# Fitting a nanobody to a Streptomyces ANTAR domain protein

The surface this nanobody covers is largely helical, with aromatic and aliphatic side chains lying beside several aspartates and a proline-rich loop. It belongs to an ANTAR domain-containing protein from Streptomyces. All structures and binding outcomes here are computed rather than measured.

Target sequence: MTDDHVHAIQSLAHELARAGDAGAAARNALTSTVDLAKNGEPDTATDDLCHVIAWFRIELTTAQRAELSRLARALGVDDLVDEAGRPTPTWPHRDEPTPGLDTGSI

Starting nanobody: QVQLVESGGGLVQPGGSLRLSCVDSRSDGPITFVNWYRQAPGKERELVAALFASGIAFYADSVKGRFTISRDNAKNTVYLQMRDLKPEDTAVYYCNLRYGKGRGYSPWGQGTQVTVSS

Predicted complex (target, then binder):
């Protein structure tokens, strides 16, 4: 798509990688996400970015959530973010809610 | 009706190996993100492994070094190679696939049972 999306993905990933508590595994995943975007796959890169943020539980600022939401909508992967711009990859289970929510008293 | 099918489970002795497979014959698009989950009786479902579109893989600490996730997009098939199996690996294993071009996640399969017992 446009260089603007690739630059936006790169900038967001760079901000997240520079966070003081980002580990080496998270930084490596973010670098690989940027490589996807630079190789002409910004939609796939945004998809991966949402999954990286969720997997590593990376905290986003309000500005970062807004930017992620904008990218997700522009690139057709807005099913991966909620209305506040937080990544919400679906847990793949048969209509069952997360088990801990219903049995939190055990 | 065609759906996602997990297979390759079975009964093995501790230290044994199994290779699980996951295929969704309805789709011919690229698989961009893969999860493997497992659920033992009376326990919460847990994420076991993930494979990102970038090719980066991550594993739960309990299986790191013993399990390997991979995919073959030409066959629309995903694998979980399990080695050095332990009784605590006993569970039903499920996969979940994400497809590119905003097509979302695969439907649910029935899972495949892995039982590790002496």
């Amino acid at each position: 798509m446009t260089d603007d999306h690739v630059h936006a993905i790169q900038s967001l990933a760079h901000e997240l990688a520079r966070a003081g508590d980002a580990g080496a595994a998270a930084r490596n995943a973010l670098t690989s996400t940027v490589d996807l975007a630079k190789n002409g796959e910004p939609d796939t890169a945004t998809d991966d970015l949402c999954h990286v943020i969720a997997w590593f539980r990376i905290e986003l600022t309000t500005a970062q959530r807004a930017e992620l939401s904008r990218l997700a909508r522009a690139l057709g992967v807005d099913d991966l973010v909620d209305e506040a711009g937080r990544p919400t990859p679906t847990w793949p289970h048969r209509d069952e809610p997360t088990p801990g929510l219903d049995t939190g008293s055990i | 009706q065609v759906q996602l099918v997990e297979s390759g489970g079975g009964l093995v002795q501790p230290g044994g190996s199994l290779r699980l497979s996951c295929v969704d014959s309805r789709s011919d698009g690229p698989i961009t993100f893969v999860n493997w989950y497992r659920q033992a009786p009376g326990k919460e479902r847990e994420l076991v492994a993930a494979l990102f579109a970038s090719g980066i893989a991550f594993y739960a600490d309990s299986v790191k070094g013993r399990f390997t996730i991979s995919r073959d997009n030409a066959k629309n098939t995903v694998y979980l190679q399990m080695r050095d199996l332990k009784p605590e690996d006993t569970a039903v294993y499920y996969c979940n696939l994400r497809y590119g071009k905003g097509r979302g996640y695969s439907p649910w399969g029935q899972g495949t049972q892995v039982t590790v017992s002496s």

Numbering is sequential along each chain, with no antibody scheme applied. Initially, the binder's CDR2 lies against target Ala29, Ser32, Leu36, Asp48, His51, Val52, Trp55 and Phe56. CDR1 touches target His51, CDR3 reaches target Asp47, His51, Asp79, Leu80 and Thr90, and the framework meets target Trp55, Trp91 and Pro92.

Each round makes substitutions in the working design, the best binder so far, and is compared with it.

## Round 1

How does the binder fare with Phe33→His, Asn96→Lys and Arg98→Gln?

Prediction: It ranks lower and is set aside. In CDR3, Gln98 trades arginine's salt bridges with target Asp47 and Asp79 for a hydrogen bond to target His51, which binder Tyr105 stops bonding to. His33 still meets that histidine, and Lys96 gains target Trp91. Lost charge pairing may contribute, though no substitution is isolated.

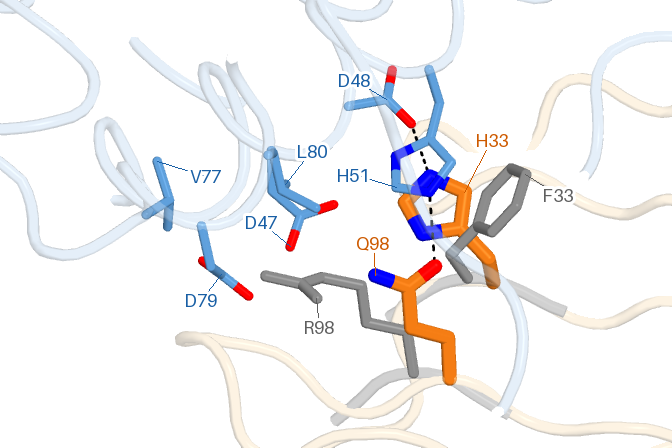
Arg98→Gln and Phe33→His near target Asp47, His51 and Asp79, with old side chains gray, new ones orange and target residues blue. Dashes in these pictures mark polar contacts in a single prediction; the description keeps to bonds found in a majority of the models.

## Round 2

What follows from Phe33→Ser and Ala53→Tyr?

Prediction: The variant underperforms in silico and is dropped. In CDR1, little Ser33 only grazes target His51, where the phenylalanine ring rested. Tyr53 reaches target Leu36 and Thr44, but its backbone hydrogen bond to target Asp48 disappears. The binder shifts, and its Ala50 and Ser54 lose their packing.

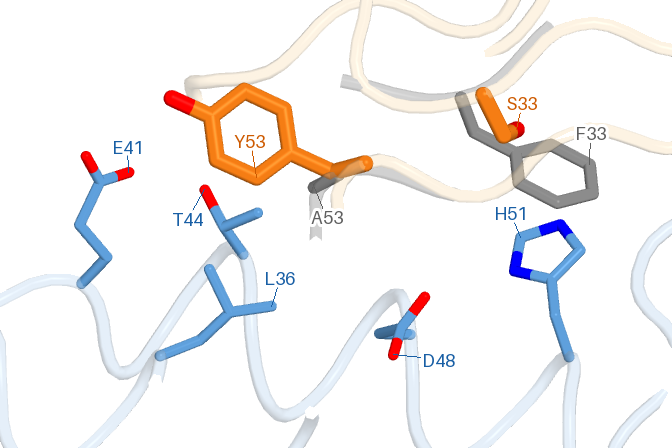
Ala53→Tyr and Phe33→Ser with target Leu36, Thr44, Asp48 and His51.

## Round 3

How does CDR2 respond to Ala50→Gly, Ser54→Leu and Tyr59→His?

Prediction: Affinity is expected to decrease, so the working design stands. Glycine lacks the methyl group that met target Trp55, and His59 merely brushes that ring. Leu54 keeps serine's contacts with target Ser32 and Leu36 but loses the backbone bond to target Asp48, suggesting that bulk sits awkwardly here.

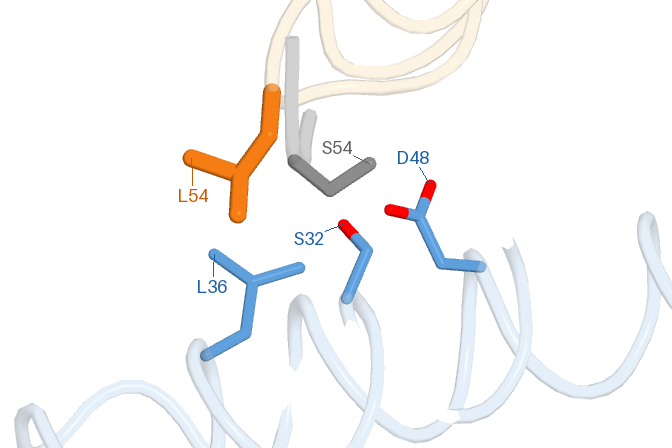
Ser54→Leu beside target Ser32, Leu36 and Asp48.

## Round 4

What do Phe52→Ser, Ala53→Thr and Phe58→Tyr do together?

Prediction: They are inferior by the score and are not kept. Phe52 spanned target Asp48, His51, Val52 and Trp55, whereas serine scarcely reaches Asp48. Binder positions 53 and 54 both lose their backbone bonds to that aspartate, while Tyr58 retains target Trp55 and Phe56. Removing the central ring plausibly unseats the loop.

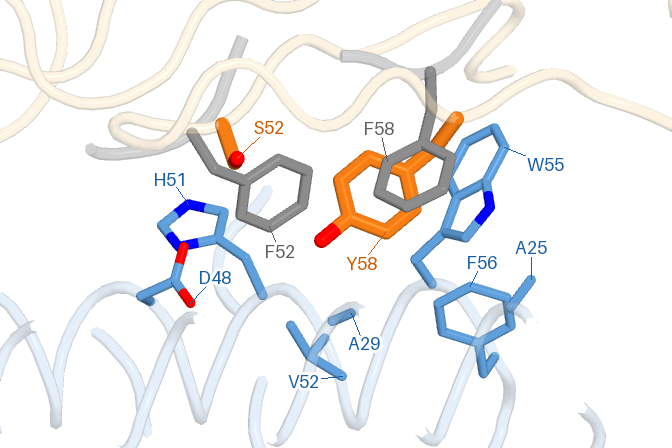
Phe58→Tyr and Phe52→Ser with target Asp48, His51, Val52, Trp55 and Phe56.

## Round 5

Where do Ala53→Asn and Tyr105→Leu leave the binder?

Prediction: It ranks lower, and both are discarded. Asn53 keeps the backbone bond to target Asp48 and adds another hydrogen bond to it. In CDR3, Leu105 holds target Thr90 but loses Leu80 and, lacking a hydroxyl, the bond to target His51. Those losses may outweigh the gain.

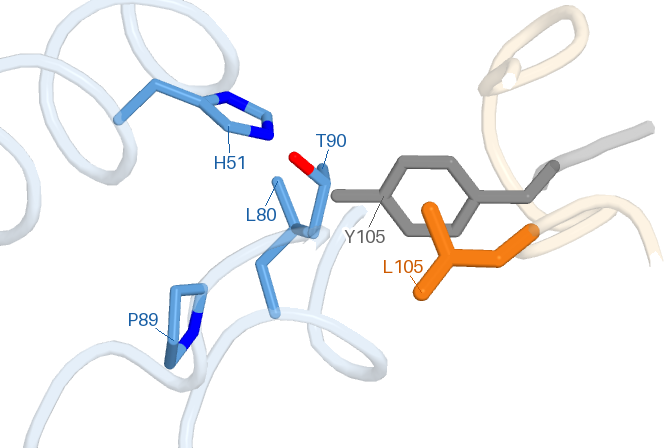
Tyr105→Leu near target His51, Leu80 and Thr90.

## Round 6

What is the effect of Ala53→Tyr, Phe58→Met and Asn96→Arg?

Prediction: This is expected to be a weaker binder and goes no further. Tyr53 reaches target Leu36 and Thr44, this time preserving the backbone bond. Met58 keeps target Trp55 and Phe56 but releases Ala29, Arg96 finds no lasting partner, and binder Tyr105 leaves target Leu80. These contacts reveal no single cause.

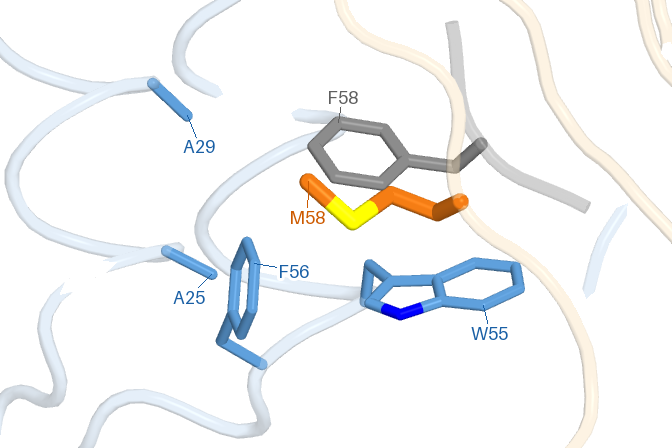
Phe58→Met with target Ala29, Trp55 and Phe56.

## Round 7

How do Thr32→Arg and Phe52→Tyr compare with the working design?

Prediction: They underperform in silico and are left behind. Arg32 turns a glancing CDR1 contact into salt bridges with target Asp43 and Asp47. However, Tyr52 retains only target His51 and Val52, and binder Ala50 also loses target Trp55. The added hydroxyl may fit this largely nonpolar site poorly.

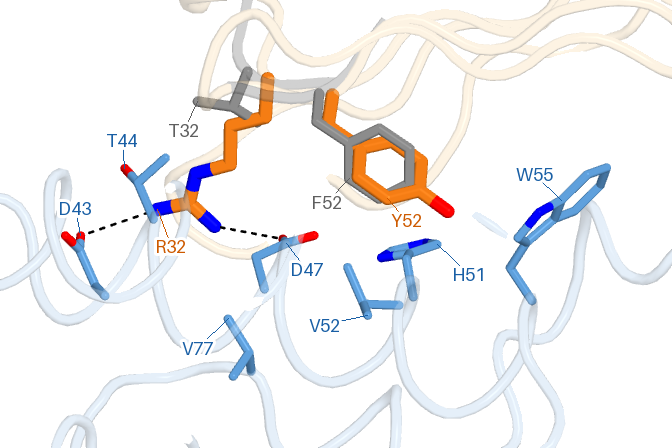
Phe52→Tyr and Thr32→Arg with target Asp43, Asp47, His51, Val52 and Trp55.

## Round 8

What happens with Phe52→Asp and Phe58→Leu?

Prediction: Computed affinity decreases sharply, and neither is retained. Asp52 gives up most of the ring's packing and puts a negative charge beside target Asp48, probably repelling it. Binder Ser54 loses its backbone bond there too. Leu58 still covers target Trp55 and Phe56, making position 52 the likelier cause.

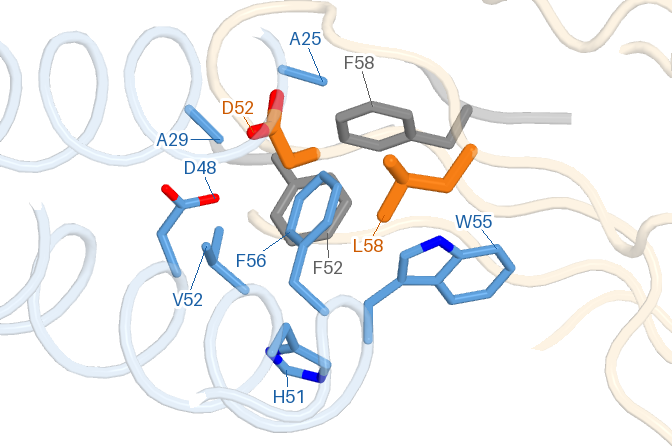
Phe52→Asp and Phe58→Leu with target Asp48, Val52, Trp55 and Phe56.

## Round 9

What comes of pairing Phe58→Met with Arg98→Asn?

Prediction: The variant ranks about level, leaving the working design in place. Met58 again holds target Trp55 and Phe56. Asn98 forfeits both salt bridges, and binder Tyr105 loses its packing. The contacts do not explain the tie, which cautions against treating those bridges as indispensable.

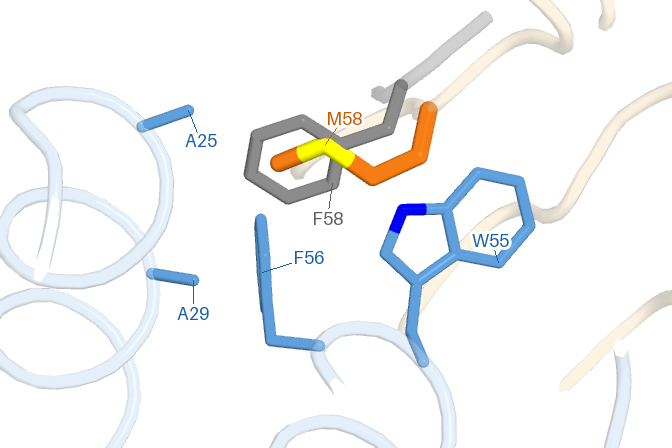
Phe58→Met beside target Ala25, Ala29, Trp55 and Phe56.

## Round 10

How does the binder respond to Phe52→His, Phe58→Tyr and Gly102→Leu?

Prediction: It is far inferior by the score and is dropped. The complex cannot be placed reliably, so new contacts are unknown. Gly102 in CDR3 only skimmed target Gly76. A polar ring replacing Phe52 could disturb CDR2 packing, but the other substitutions may also matter.

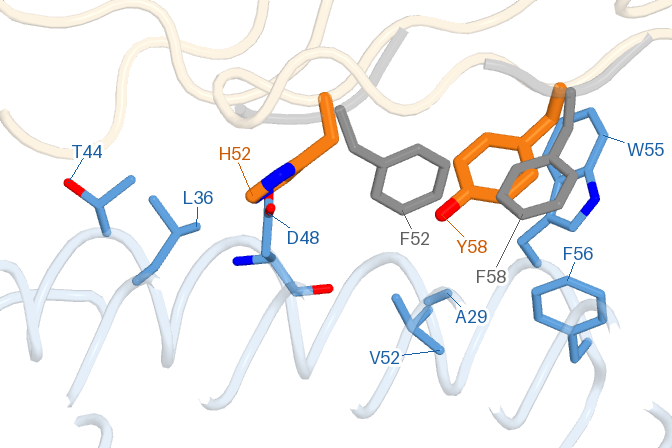
Phe52→His and Phe58→Tyr, overlaid on the earlier design's pose, near target Asp48, Val52, Trp55 and Phe56.

## Round 11

What results from Ile56→Val and Phe58→Gln?

Prediction: The variant outperforms in silico and becomes the working design. The shorter Val56 moves from target Ser32 to Ala29, which Phe58 used to touch, while Gln58 keeps target Trp55 and Phe56. Packing against target Asp48 passes from binder Phe52 to Ala53. Smaller side chains may let CDR2 settle more comfortably, though neither can be credited alone.

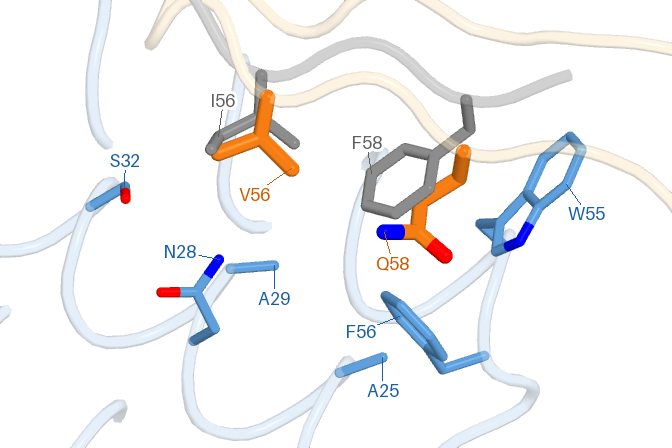
Phe58→Gln and Ile56→Val with target Ala29, Ser32, Trp55 and Phe56.

## Round 12

How does CDR3 fare with Gly100→Phe, Lys101→Gly and Tyr105→Pro?

Prediction: This is expected to be a stronger binder, and all three join the working design. Phe100 packs against target Asp43 and Val77, where glycine had no steady contact. Neither Gly101 nor Pro105 engages the target, so tyrosine's contacts vanish. As the binder repositions, its Thr32 hydrogen-bonds to target Asp47 and its Phe33 gains target Trp55. The new ring and a reshaped loop may both help.

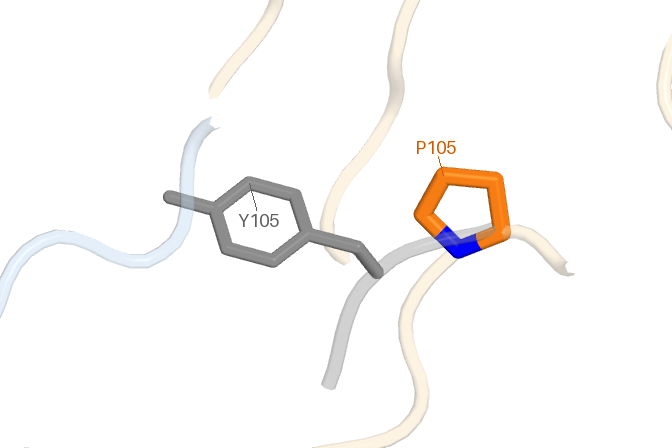
Tyr105→Pro, with the old binder overlaid on the new pose and no target residue close enough to draw.

## Round 13

What do Arg98→Glu and Ser106→Ala change?

Prediction: Modelled affinity decreases, so neither is adopted. Glu98 cannot pair with target Asp47 and Asp79 as arginine did, and bonds to target His51 instead. Ala106 just skims target Pro92. Binder Thr32 and Tyr37 lose their hydrogen bonds to target Asp47 and the Pro92 backbone, respectively. Reversing the charge beside two aspartates is a plausible cause.

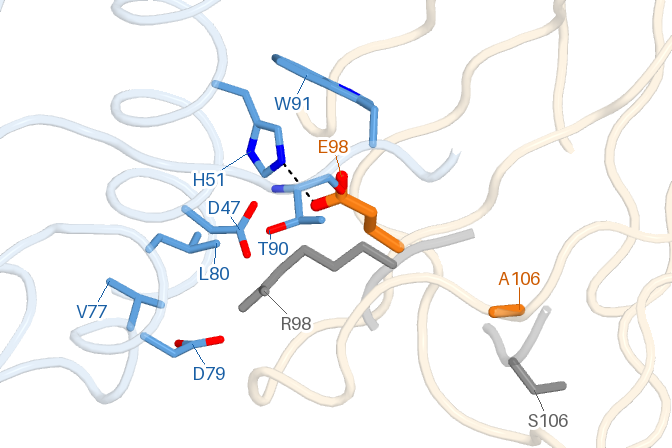
Arg98→Glu and Ser106→Ala with target Asp47, His51, Asp79 and Thr90.

## Round 14

Where do Gln58→Leu, Arg98→Lys and Phe100→Leu place the design?

Prediction: It scores about the same, and the working design stays. Leu58 preserves contact with target Trp55 and Phe56, Lys98 keeps only the salt bridge to target Asp79, and Leu100 holds target Asp43 but not Val77. Retaining a positive charge and some nonpolar reach may be sufficient.

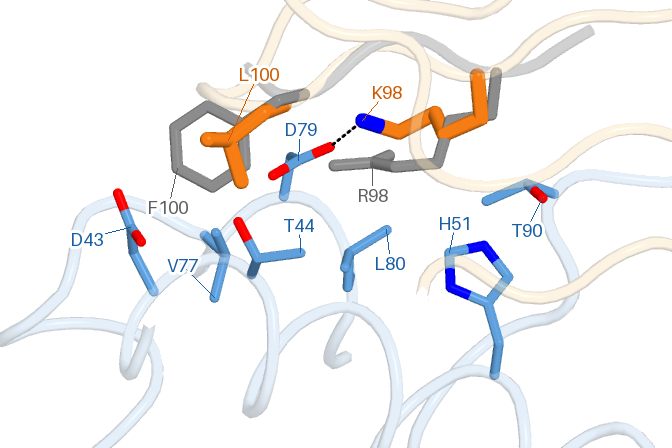
Arg98→Lys and Phe100→Leu with target Asp43, Val77, Asp79 and Thr90.

## Round 15

What is the outcome of Phe33→Tyr and Arg98→Tyr?

Prediction: The variant ranks far lower and is set aside. Tyr33 keeps target His51 and gains Thr90 but loses both Trp55 and Trp91. Tyr98 abandons the aspartates for target His51 and Pro89, and binder Tyr37 leaves target Pro92. Two tyrosines around the same histidine may force a poorer fit.

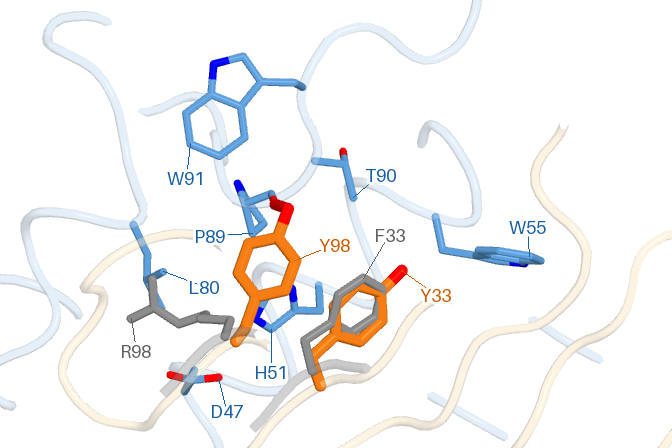
Arg98→Tyr and Phe33→Tyr with target Asp47, His51, Trp55, Pro89 and Trp91.

## Round 16

How do Tyr59→Phe and Phe100→Val affect the binder?

Prediction: It underperforms markedly in silico, and neither is kept. Val100 loses both target Asp43 and Val77, while Phe59 makes only a faint new contact with target Trp55. Binder Tyr37 also loses its bond to target Pro92. Valine may be too short to reach where phenylalanine and leucine could.

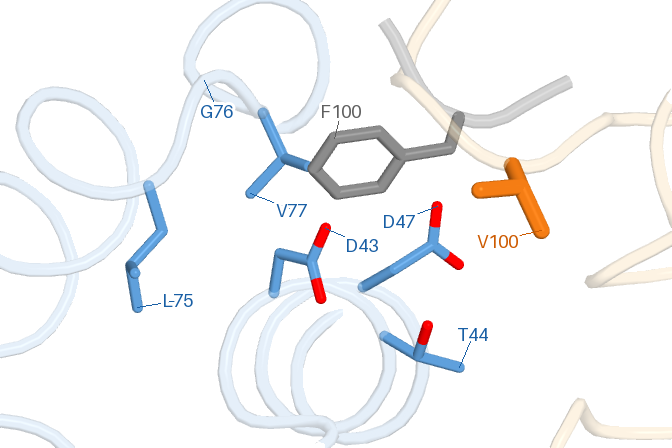
Phe100→Val near target Asp43, Thr44 and Val77.

## Round 17

What follows from Ser54→Trp and Phe100→Trp?

Prediction: This is expected to be a much weaker binder and is discarded. No trustworthy placement emerges. Ser54 sat against target Ser32 with its backbone bonded to Asp48, and Phe100 lay against target Asp43 and Val77. Either site might be too tight for tryptophan.

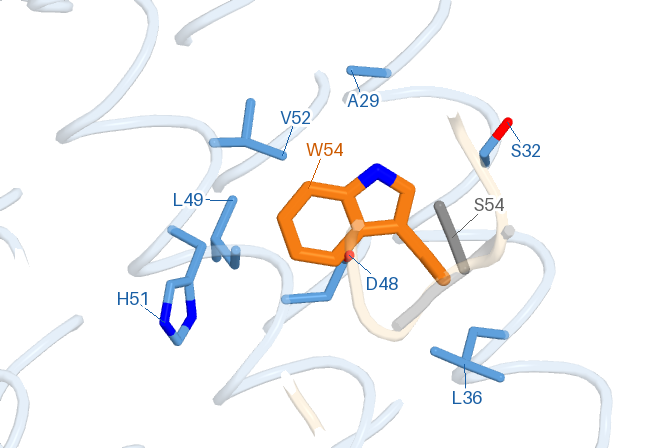
Ser54→Trp, overlaid on the earlier design's pose, near target Ser32, Leu36 and Asp48.

## What the predictions favor

The best design comes from round 12 and carries Ile56→Val, Phe58→Gln, Gly100→Phe, Lys101→Gly and Tyr105→Pro. It ranks far above the start, with a confidently modelled interface.

Final nanobody: QVQLVESGGGLVQPGGSLRLSCVDSRSDGPITFVNWYRQAPGKERELVAALFASGVAQYADSVKGRFTISRDNAKNTVYLQMRDLKPEDTAVYYCNLRYFGGRGPSPWGQGTQVTVSS

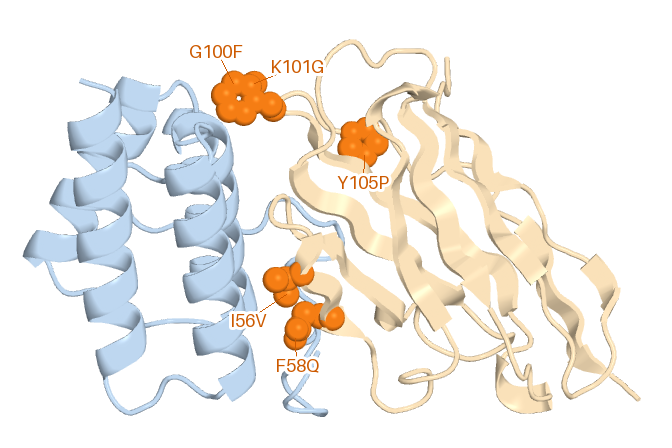
The whole final complex, with the target pale blue, the binder pale orange and side chains that differ from the start as orange spheres.

Because substitutions always come in groups, preferences at single positions are inferences. The predictions favor phenylalanine at binder positions 52 and 33, covering the target's His51 and Trp55 patch. Small residues at binder positions 50, 53 and 54 suit the close approach, with the latter two bonding through their backbones to target Asp48. Valine at 56 fits against target Ala29, while position 58 is more forgiving, reaching target Trp55 and Phe56 as glutamine, leucine or methionine.

In CDR3, arginine or lysine at 98 complements the target's acidic edge around Asp79, although asparagine is tolerated in one combination. Position 100 favors a nonpolar side chain with the reach of phenylalanine or leucine. Binder Thr32 and Tyr37 add hydrogen bonds to target Asp47 and the Pro92 backbone.

The predictions argue against replacing binder Phe52 or Phe33, enlarging positions 53 and 54, shortening position 100 to valine, or placing acidic side chains beside the target's aspartates.